Mutations in a nanobody directed at arsenate reductase

The target is arsenate reductase from Rhodobacterales.

Target sequence: MLIYGLKNCDTCRKAMRSLPDAKLIDVRADGVPVDVMGQAFNTFGDALVNKRSTTWRALTESQRAEDTLELLSEHPALMKRPLIACNDKVFLGWNNEIEADIKALS

Starting nanobody, numbered sequentially along the chain: EVQLVESGGGLVQTGDSLRLSCAASGSLENVYTMAWFRQAPGKQRELVARVYWDGNLKYADFAKVRFTISRDTAKQTVYLQMSSLRPEDTAVYYCAVIKGLKKYWGQGTQVTVSS

The two are predicted to dock like this:
């Protein structure tokens, strides 16, 4: 089970505490494998972009209209975190429902 | 690390065709997109065409009819076939790759279209 996020992300730390067998992958350093990223884009689309972040609010309207992969390559911190790959499924974010769904798979 | 080398640019006349090539080398796993951009003097860089990991394509409005992007996965090369060229197409054409949430650029190749 892999958790894609950032080392200094509180939500990622909450997920790691609940999932002791999971490994954190820092997306700035190691990226996301294309098969995982492809599944995430097909499942979540532009919901992968954290539009509530201070980084998003600092963008111009022209920048916000860019391709999602362009935005994430320029501003990796915009990628919503964590992205969790478990078996053949992907989960985005962390809450009680996501926690229960992941634990039901293991 | 990805290196990108563009080729195929040059001086042509209105109505001519050109085929640009972008050879990619280095660590090429996890490439999300390959794309062509262009930048005319005094203008901002703009997308021309993009191919995604799943083969889907995107074109700028000005390119939809006259330009075709294609990818040879075996050669790790992306092409831009340009037809019915116009003086307005004069620009430096850049290849770009997005891999693992990082973006890589080539050096660019000049296309000049005379009337």
């Amino acid at each position: 089970m892999l958790i894609y996020g950032l080392k200094n992300c509180d939500t990622c730390r909450k997920a790691m505490r609940s999932l002791p067998d999971a490994k954190l992958i820092d997306v700035r350093a190691d990226g996301v494998p294309v098969d995982v990223m492809g599944q995430a884009f097909n499942t979540f689309g532009d919901a992968l972009v954290n539009k509530r972040s201070t980084t998003w609010r600092a963008l111009t309207e022209s920048q916000r209209a860019e391709d999602t992969l362009e935005l994430l390559s320029e501003h990796p911190a915009l990628m919503k975190r964590p992205l969790i790959a478990c078996n053949d499924k992907v989960f985005l974010g962390w809450n009680n429902e996501i926690e229960a769904d992941i634990k039901a798979l293991s | 690390e990805v290196q990108l080398v563009e080729s195929g640019g040059g001086l042509v006349q209105t109505g001519d065709s050109l085929r640009l090539s972008c050879a990619a080398s280095g660590s090429l796993e996890n490439v999300y997109t390959m794309a062509w951009f262009r930048q005319a003097p005094g203008k901002q860089r703009e997308l021309v065409a993009r191919v995604y990991w799943d083969g889907n394509l995107k074109y700028a409005d000005f390119a939809k009819v006259r330009f075709t992007i294609s990818r040879d996965t075996a050669k790790q090369t992306v092409y831009l076939q340009m037809s019915s060229l116009r003086p307005e197409d004069t620009a430096v054409y850049y290849c770009a790759v997005i891999k693992g949430l990082k973006k890589y650029w080539g050096q660019g190749t000049q296309v000049t279209v005379s009337s």

All structures here are models, and every outcome reflects a prediction about the interface rather than a measured affinity.

1. With arginine in place of Tyr32 in the nanobody's CDR1, computed binding goes down sharply. The tyrosine hydrogen-bonds to the backbone of target Val32 and lies against Val34, Met37 and Leu69, whereas the arginine variant cannot be placed reliably. A flexible, charged side chain is probably a poor substitute for an aromatic ring on this hydrophobic patch.

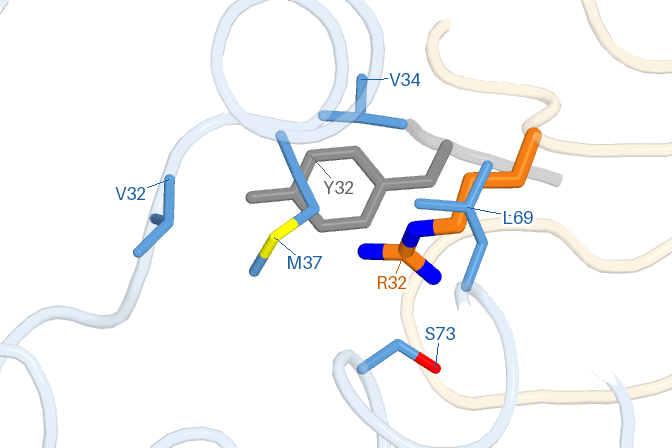
Arginine in place of Tyr32 near target Val32, Val34, Met37 and Leu69, with the old side chain gray, the new one orange and target residues blue. Each close-up shows one of several predicted models, with close polar atoms joined by dashes; a bond that most other predictions lack is treated as absent in the text.

2. Lysine in place of Arg50 in CDR2, together with tyrosine in place of Ile98 in CDR3, scores far below the parent sequence. Arg50 forms a salt bridge with target Glu70, and Ile98 rests against the target's Leu69, Glu70 and Ser73. The variant has no dependable pose. Lysine's shorter reach or tyrosine's bulk could be responsible, but the two cannot be separated.

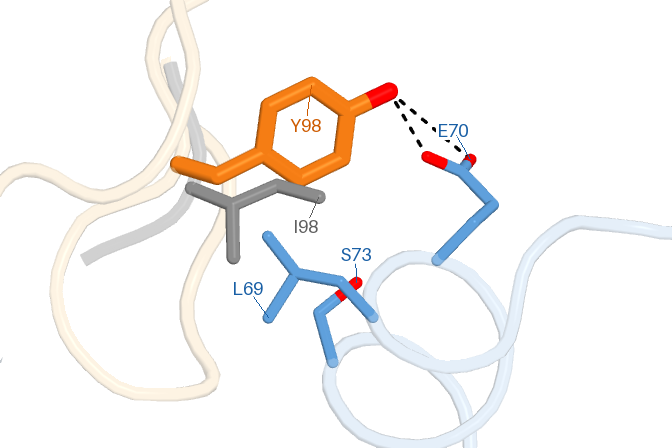
Tyrosine in place of Ile98, with target Leu69, Glu70 and Ser73.

3. Aspartate in place of Asn30 in CDR1 and leucine in place of Gly100 in CDR3 raise computed binding greatly. The aspartate keeps the hydrogen bond to the backbone of target Val34 and the contact with Pro33, and now also leans on Val34, though it sits near the like-charged Asp35. Leucine covers target Gly31 and Val32, which glycine only grazed, and the nanobody's Tyr32 and Leu101 gain contacts too. Added nonpolar burial is a plausible explanation, although neither mutation is tested alone. Both enter the parent sequence.

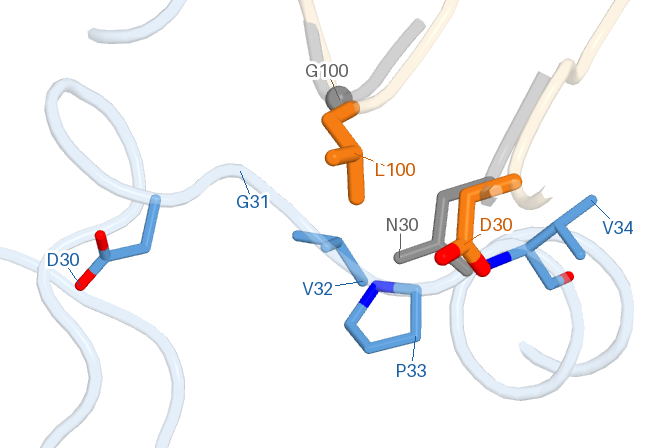
Aspartate in place of Asn30 and leucine in place of Gly100, with target residues Asp30 through Val34.

4. A variant with serine in place of Lys102 in CDR3 ranks higher. The lysine scarcely reaches target Arg28, Ala29 and Ser73, while the serine hydrogen-bonds through its backbone to Ser73. Elsewhere, the nanobody's Arg50 gains a salt bridge to target Asp67, Trp53 reaches Asn42, and Tyr32 trades its side-on contact with Val32 for one with Ser73. Nanobody Leu101 leaves target Val27, and the like-charge approach to target Asp35 disappears. The smaller residue seems to let the interface resettle, and this variant becomes the parent sequence.

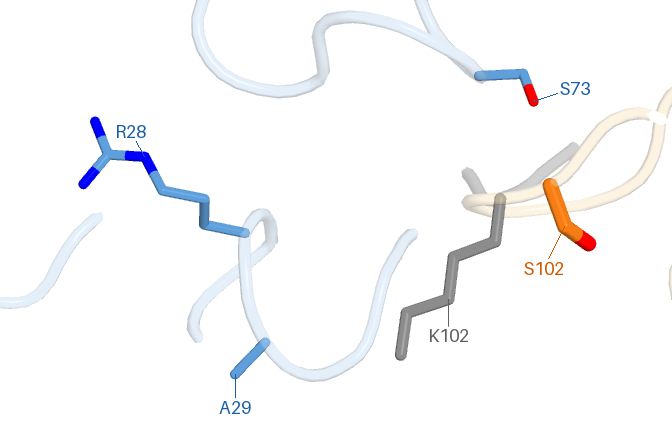
Serine in place of Lys102, with target Arg28, Ala29 and Ser73.

5. Asparagine in place of Leu101 in CDR3 underperforms by a wide margin in silico. In the parent sequence, the leucine sits against target Asp30, Gly31 and Pro76. Asparagine keeps only the Pro76 contact and hydrogen-bonds to the backbone of target Val27 and Arg28. These bonds apparently do not repay the lost packing and the cost of taking an amide out of water.

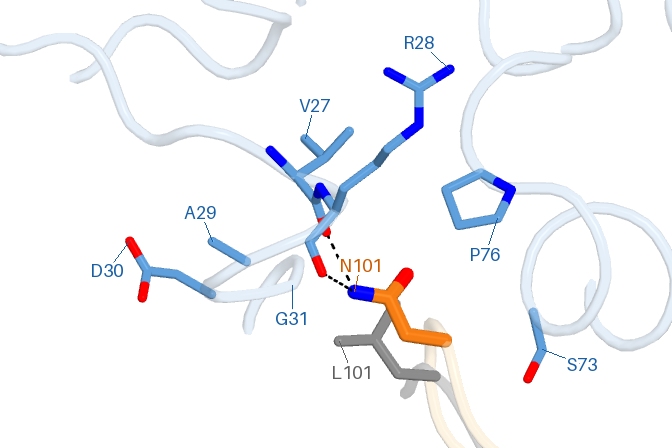
Asparagine in place of Leu101, with target Val27, Arg28, Asp30, Gly31 and Pro76.

6. Threonine in place of Asp54 in CDR2 ranks much lower. The aspartate only brushes target Asn42, yet the model cannot settle on a pose for the variant. The contacts do not explain so large an effect.

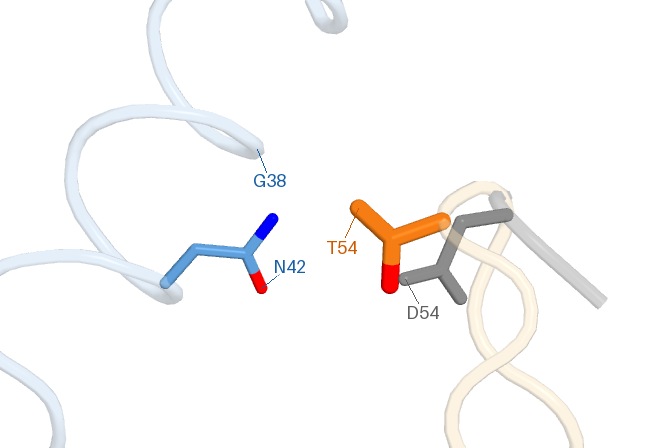
Threonine in place of Asp54, with target Gly38 and Asn42.

7. Computed binding drops steeply with serine in place of Leu101. No convincing complex emerges, and serine has little bulk to offer where leucine meets target Asp30, Gly31 and Pro76. Taken with the asparagine result, this suggests that the position needs a sizeable nonpolar side chain.

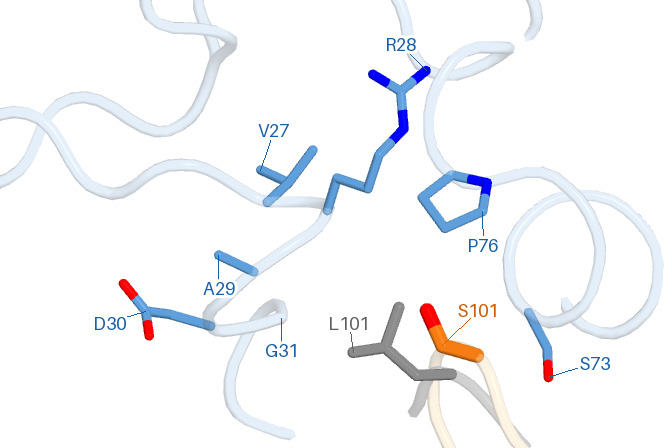
Serine in place of Leu101, with target Val27, Asp30, Gly31 and Pro76.

8. Combining arginine in place of Tyr32 with asparagine in place of Ser102 gives a variant that scores far below the parent sequence. Its pose is uncertain, so neither the ring's contacts with target Val34, Met37, Leu69 and Ser73 nor residue 102's backbone bond to Ser73 can be assumed to survive. The arginine alone was very damaging in the starting design, so this says little about asparagine.

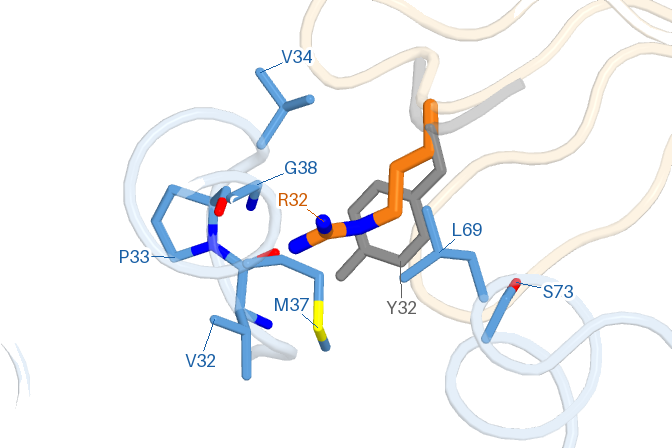
Arginine in place of Tyr32, laid onto the earlier design's pose, with target Val32, Val34, Met37 and Leu69.

9. Leucine in place of Lys99 in CDR3 sends computed binding far down. Lys99 hydrogen-bonds to target Ser73 through its backbone, which leucine could in principle do as well, but the variant finds no reliable position on the target. The side chain may matter indirectly, perhaps by influencing the shape of the loop.

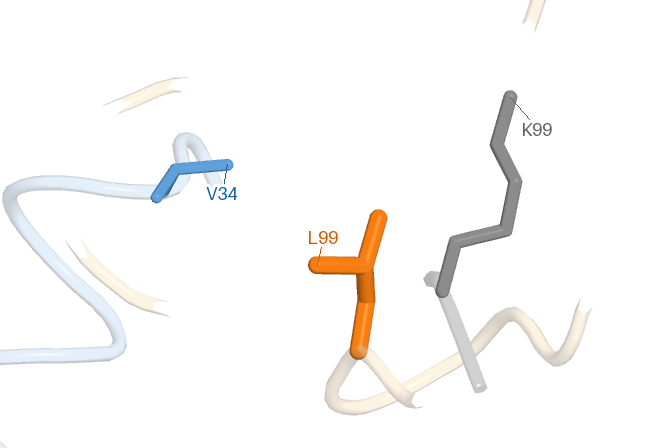
Leucine in place of Lys99, with target Val34.

10. With leucine in place of Ser102, the variant ranks far lower. Serine's backbone bond to target Ser73 has no clear counterpart, because the predicted complex is unreliable. Since serine also outranks lysine here, a small residue may best let this stretch of backbone approach the target helix.

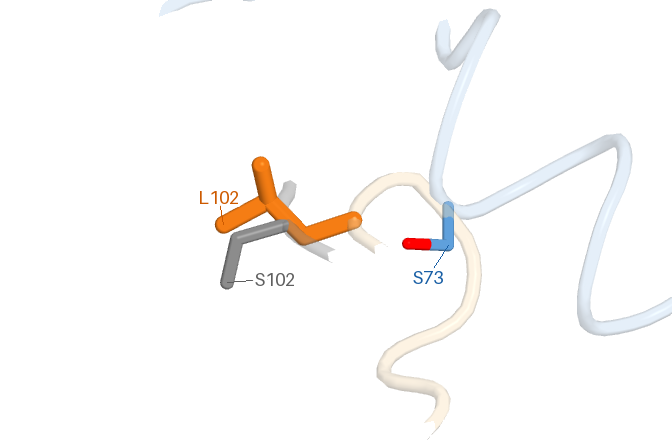
Leucine in place of Ser102, laid onto the earlier design's pose, with target Ser73.

11. Isoleucine in place of Val31 in CDR1, paired with phenylalanine in place of Leu100, underperforms heavily in silico. Either residue at nanobody position 31 only skims target Val34. Phenylalanine retains leucine's contacts with target Gly31 and Val32 and extends to Val27, Met37 and Pro76. However, the nanobody's Leu101 loses target Asp30 and Gly31 while gaining a main-chain bond to Ser73, and Tyr32 loses Ser73. The ring may be displacing its neighbors, though the isoleucine could also contribute.

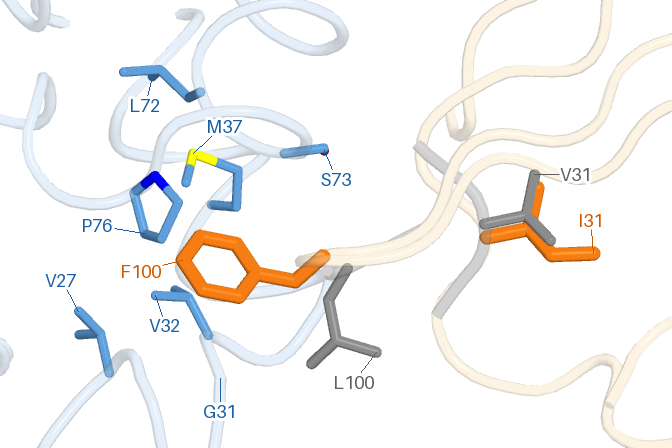
Phenylalanine in place of Leu100 and isoleucine in place of Val31, with target Val27, Gly31, Val32, Met37 and Pro76.

12. Isoleucine in place of Leu100 leaves computed binding essentially unchanged. It touches target Gly31 and Val32 just as leucine does, suggesting that an aliphatic side chain of this size suits the spot wherever it branches. The parent sequence keeps leucine.

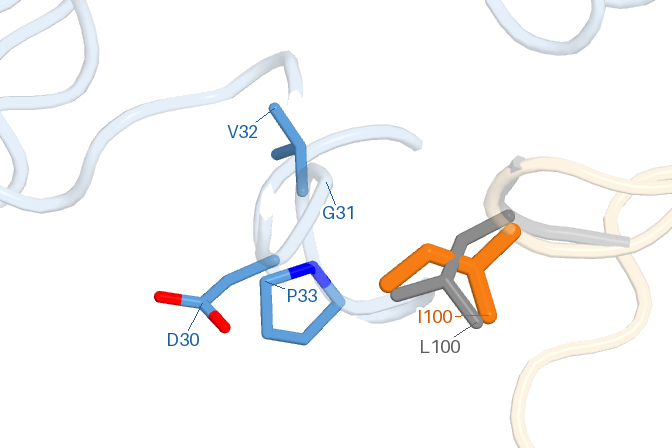
Isoleucine in place of Leu100, with target Asp30, Gly31, Val32 and Pro33.

13. Histidine in place of Lys99 scores far below the parent sequence. Lysine's backbone bond to target Ser73 gives way to an uncertain pose, as it does with leucine, so polarity alone does not seem enough at this position.

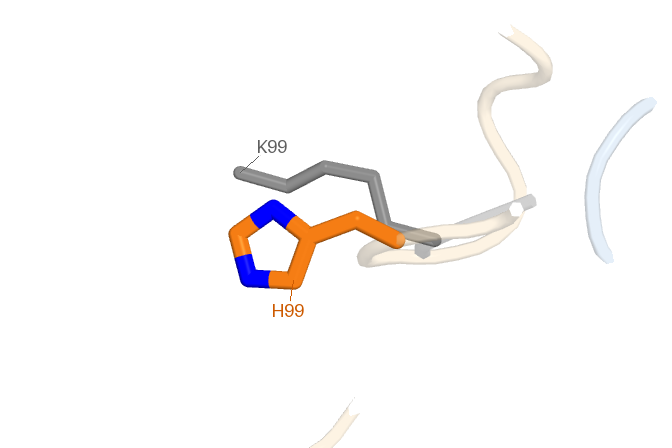
Histidine in place of Lys99, laid onto the earlier design's pose, with no target residue close enough to be drawn.

14. For glutamate in place of Lys99, computed binding again falls a long way. The model offers no trustworthy complex. Every replacement tried here gives up lysine's full positive charge, which may be useful near the target's acidic Glu70 and Glu74. That remains a guess, since Lys99's only clear contact is its backbone bond to Ser73.

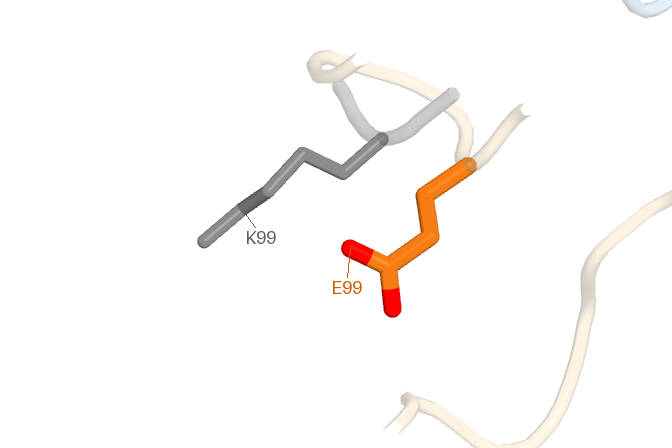
Glutamate in place of Lys99, with no target residue close enough to be drawn.

15. Glutamine in place of Asp54 ranks far below the parent sequence. A longer neutral side chain replaces an acid that hardly meets target Asn42, and the pose becomes unreliable. As with threonine, the interface contacts offer no explanation.

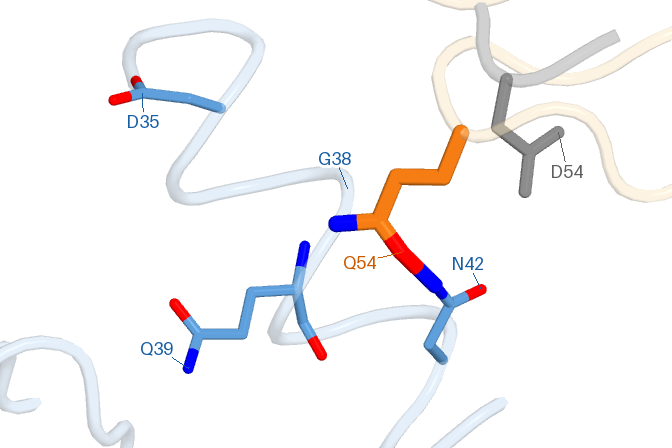
Glutamine in place of Asp54, with target Asp35, Gly38, Gln39 and Asn42.

16. Serine in place of Asp54 also underperforms badly in silico. The slight contact with target Asn42 is the only one at stake, yet no credible pose results. Small, branched and longer neutral residues all fare alike, so aspartate's charge, or its ability to stabilize the CDR2 turn beside Trp53, may be what matters.

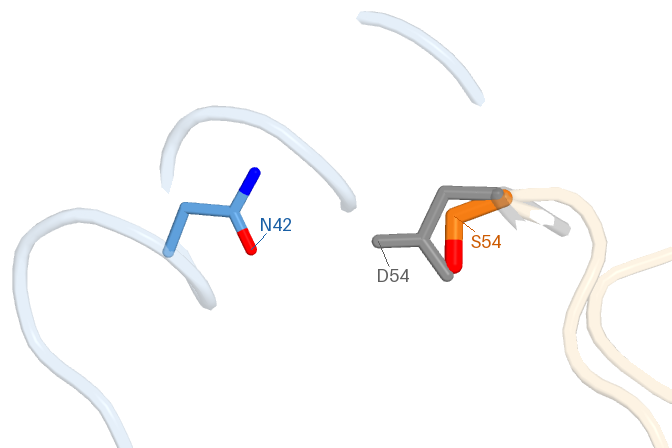
Serine in place of Asp54, with target Asn42.

The best design is the variant from trial 4, with aspartate in place of Asn30, leucine in place of Gly100 and serine in place of Lys102. It ranks far above the starting nanobody, and its interface is predicted with confidence.

Final sequence: EVQLVESGGGLVQTGDSLRLSCAASGSLEDVYTMAWFRQAPGKQRELVARVYWDGNLKYADFAKVRFTISRDTAKQTVYLQMSSLRPEDTAVYYCAVIKLLSKYWGQGTQVTVSS

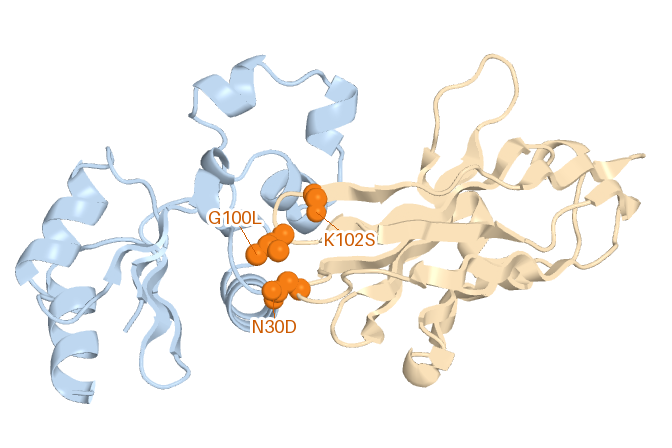
The whole final complex, with the target pale blue, the nanobody pale orange and the side chains that differ from the start as orange spheres.

Against this target, the predictions favor nonpolar cover flanked by complementary charge. The nanobody's aromatic Tyr32 and Trp53 share the hydrophobic surface around target Val34 and Leu69, with Tyr32 also bonding to the backbone of Val32 and Trp53 extending to Phe41. Nanobody Asp30 bonds to the backbone of target Val34. In CDR3, the models prefer leucine or isoleucine at 100 over target Gly31 and Val32, leucine at 101 against Pro76, and a small serine at 102, whose backbone joins that of Lys99 in bonding to target Ser73. The target's acidic Asp67, Glu70 and Glu74 are met by the nanobody's basic Arg50 and Lys103, supported by Tyr52 and Ile98. Trp53, Tyr52 and Lys103 are never mutated, so their roles rest on modelled contacts alone.

The predictions argue against arginine at nanobody position 32, polar residues at 101 and long side chains at 102. Phenylalanine at 100, lysine at 50 and tyrosine at 98 are suspect, though each is seen only in a paired mutation. Asp54 and Lys99 are best kept, because every replacement tried sharply lowers computed binding even though their side chains make little contact with the target.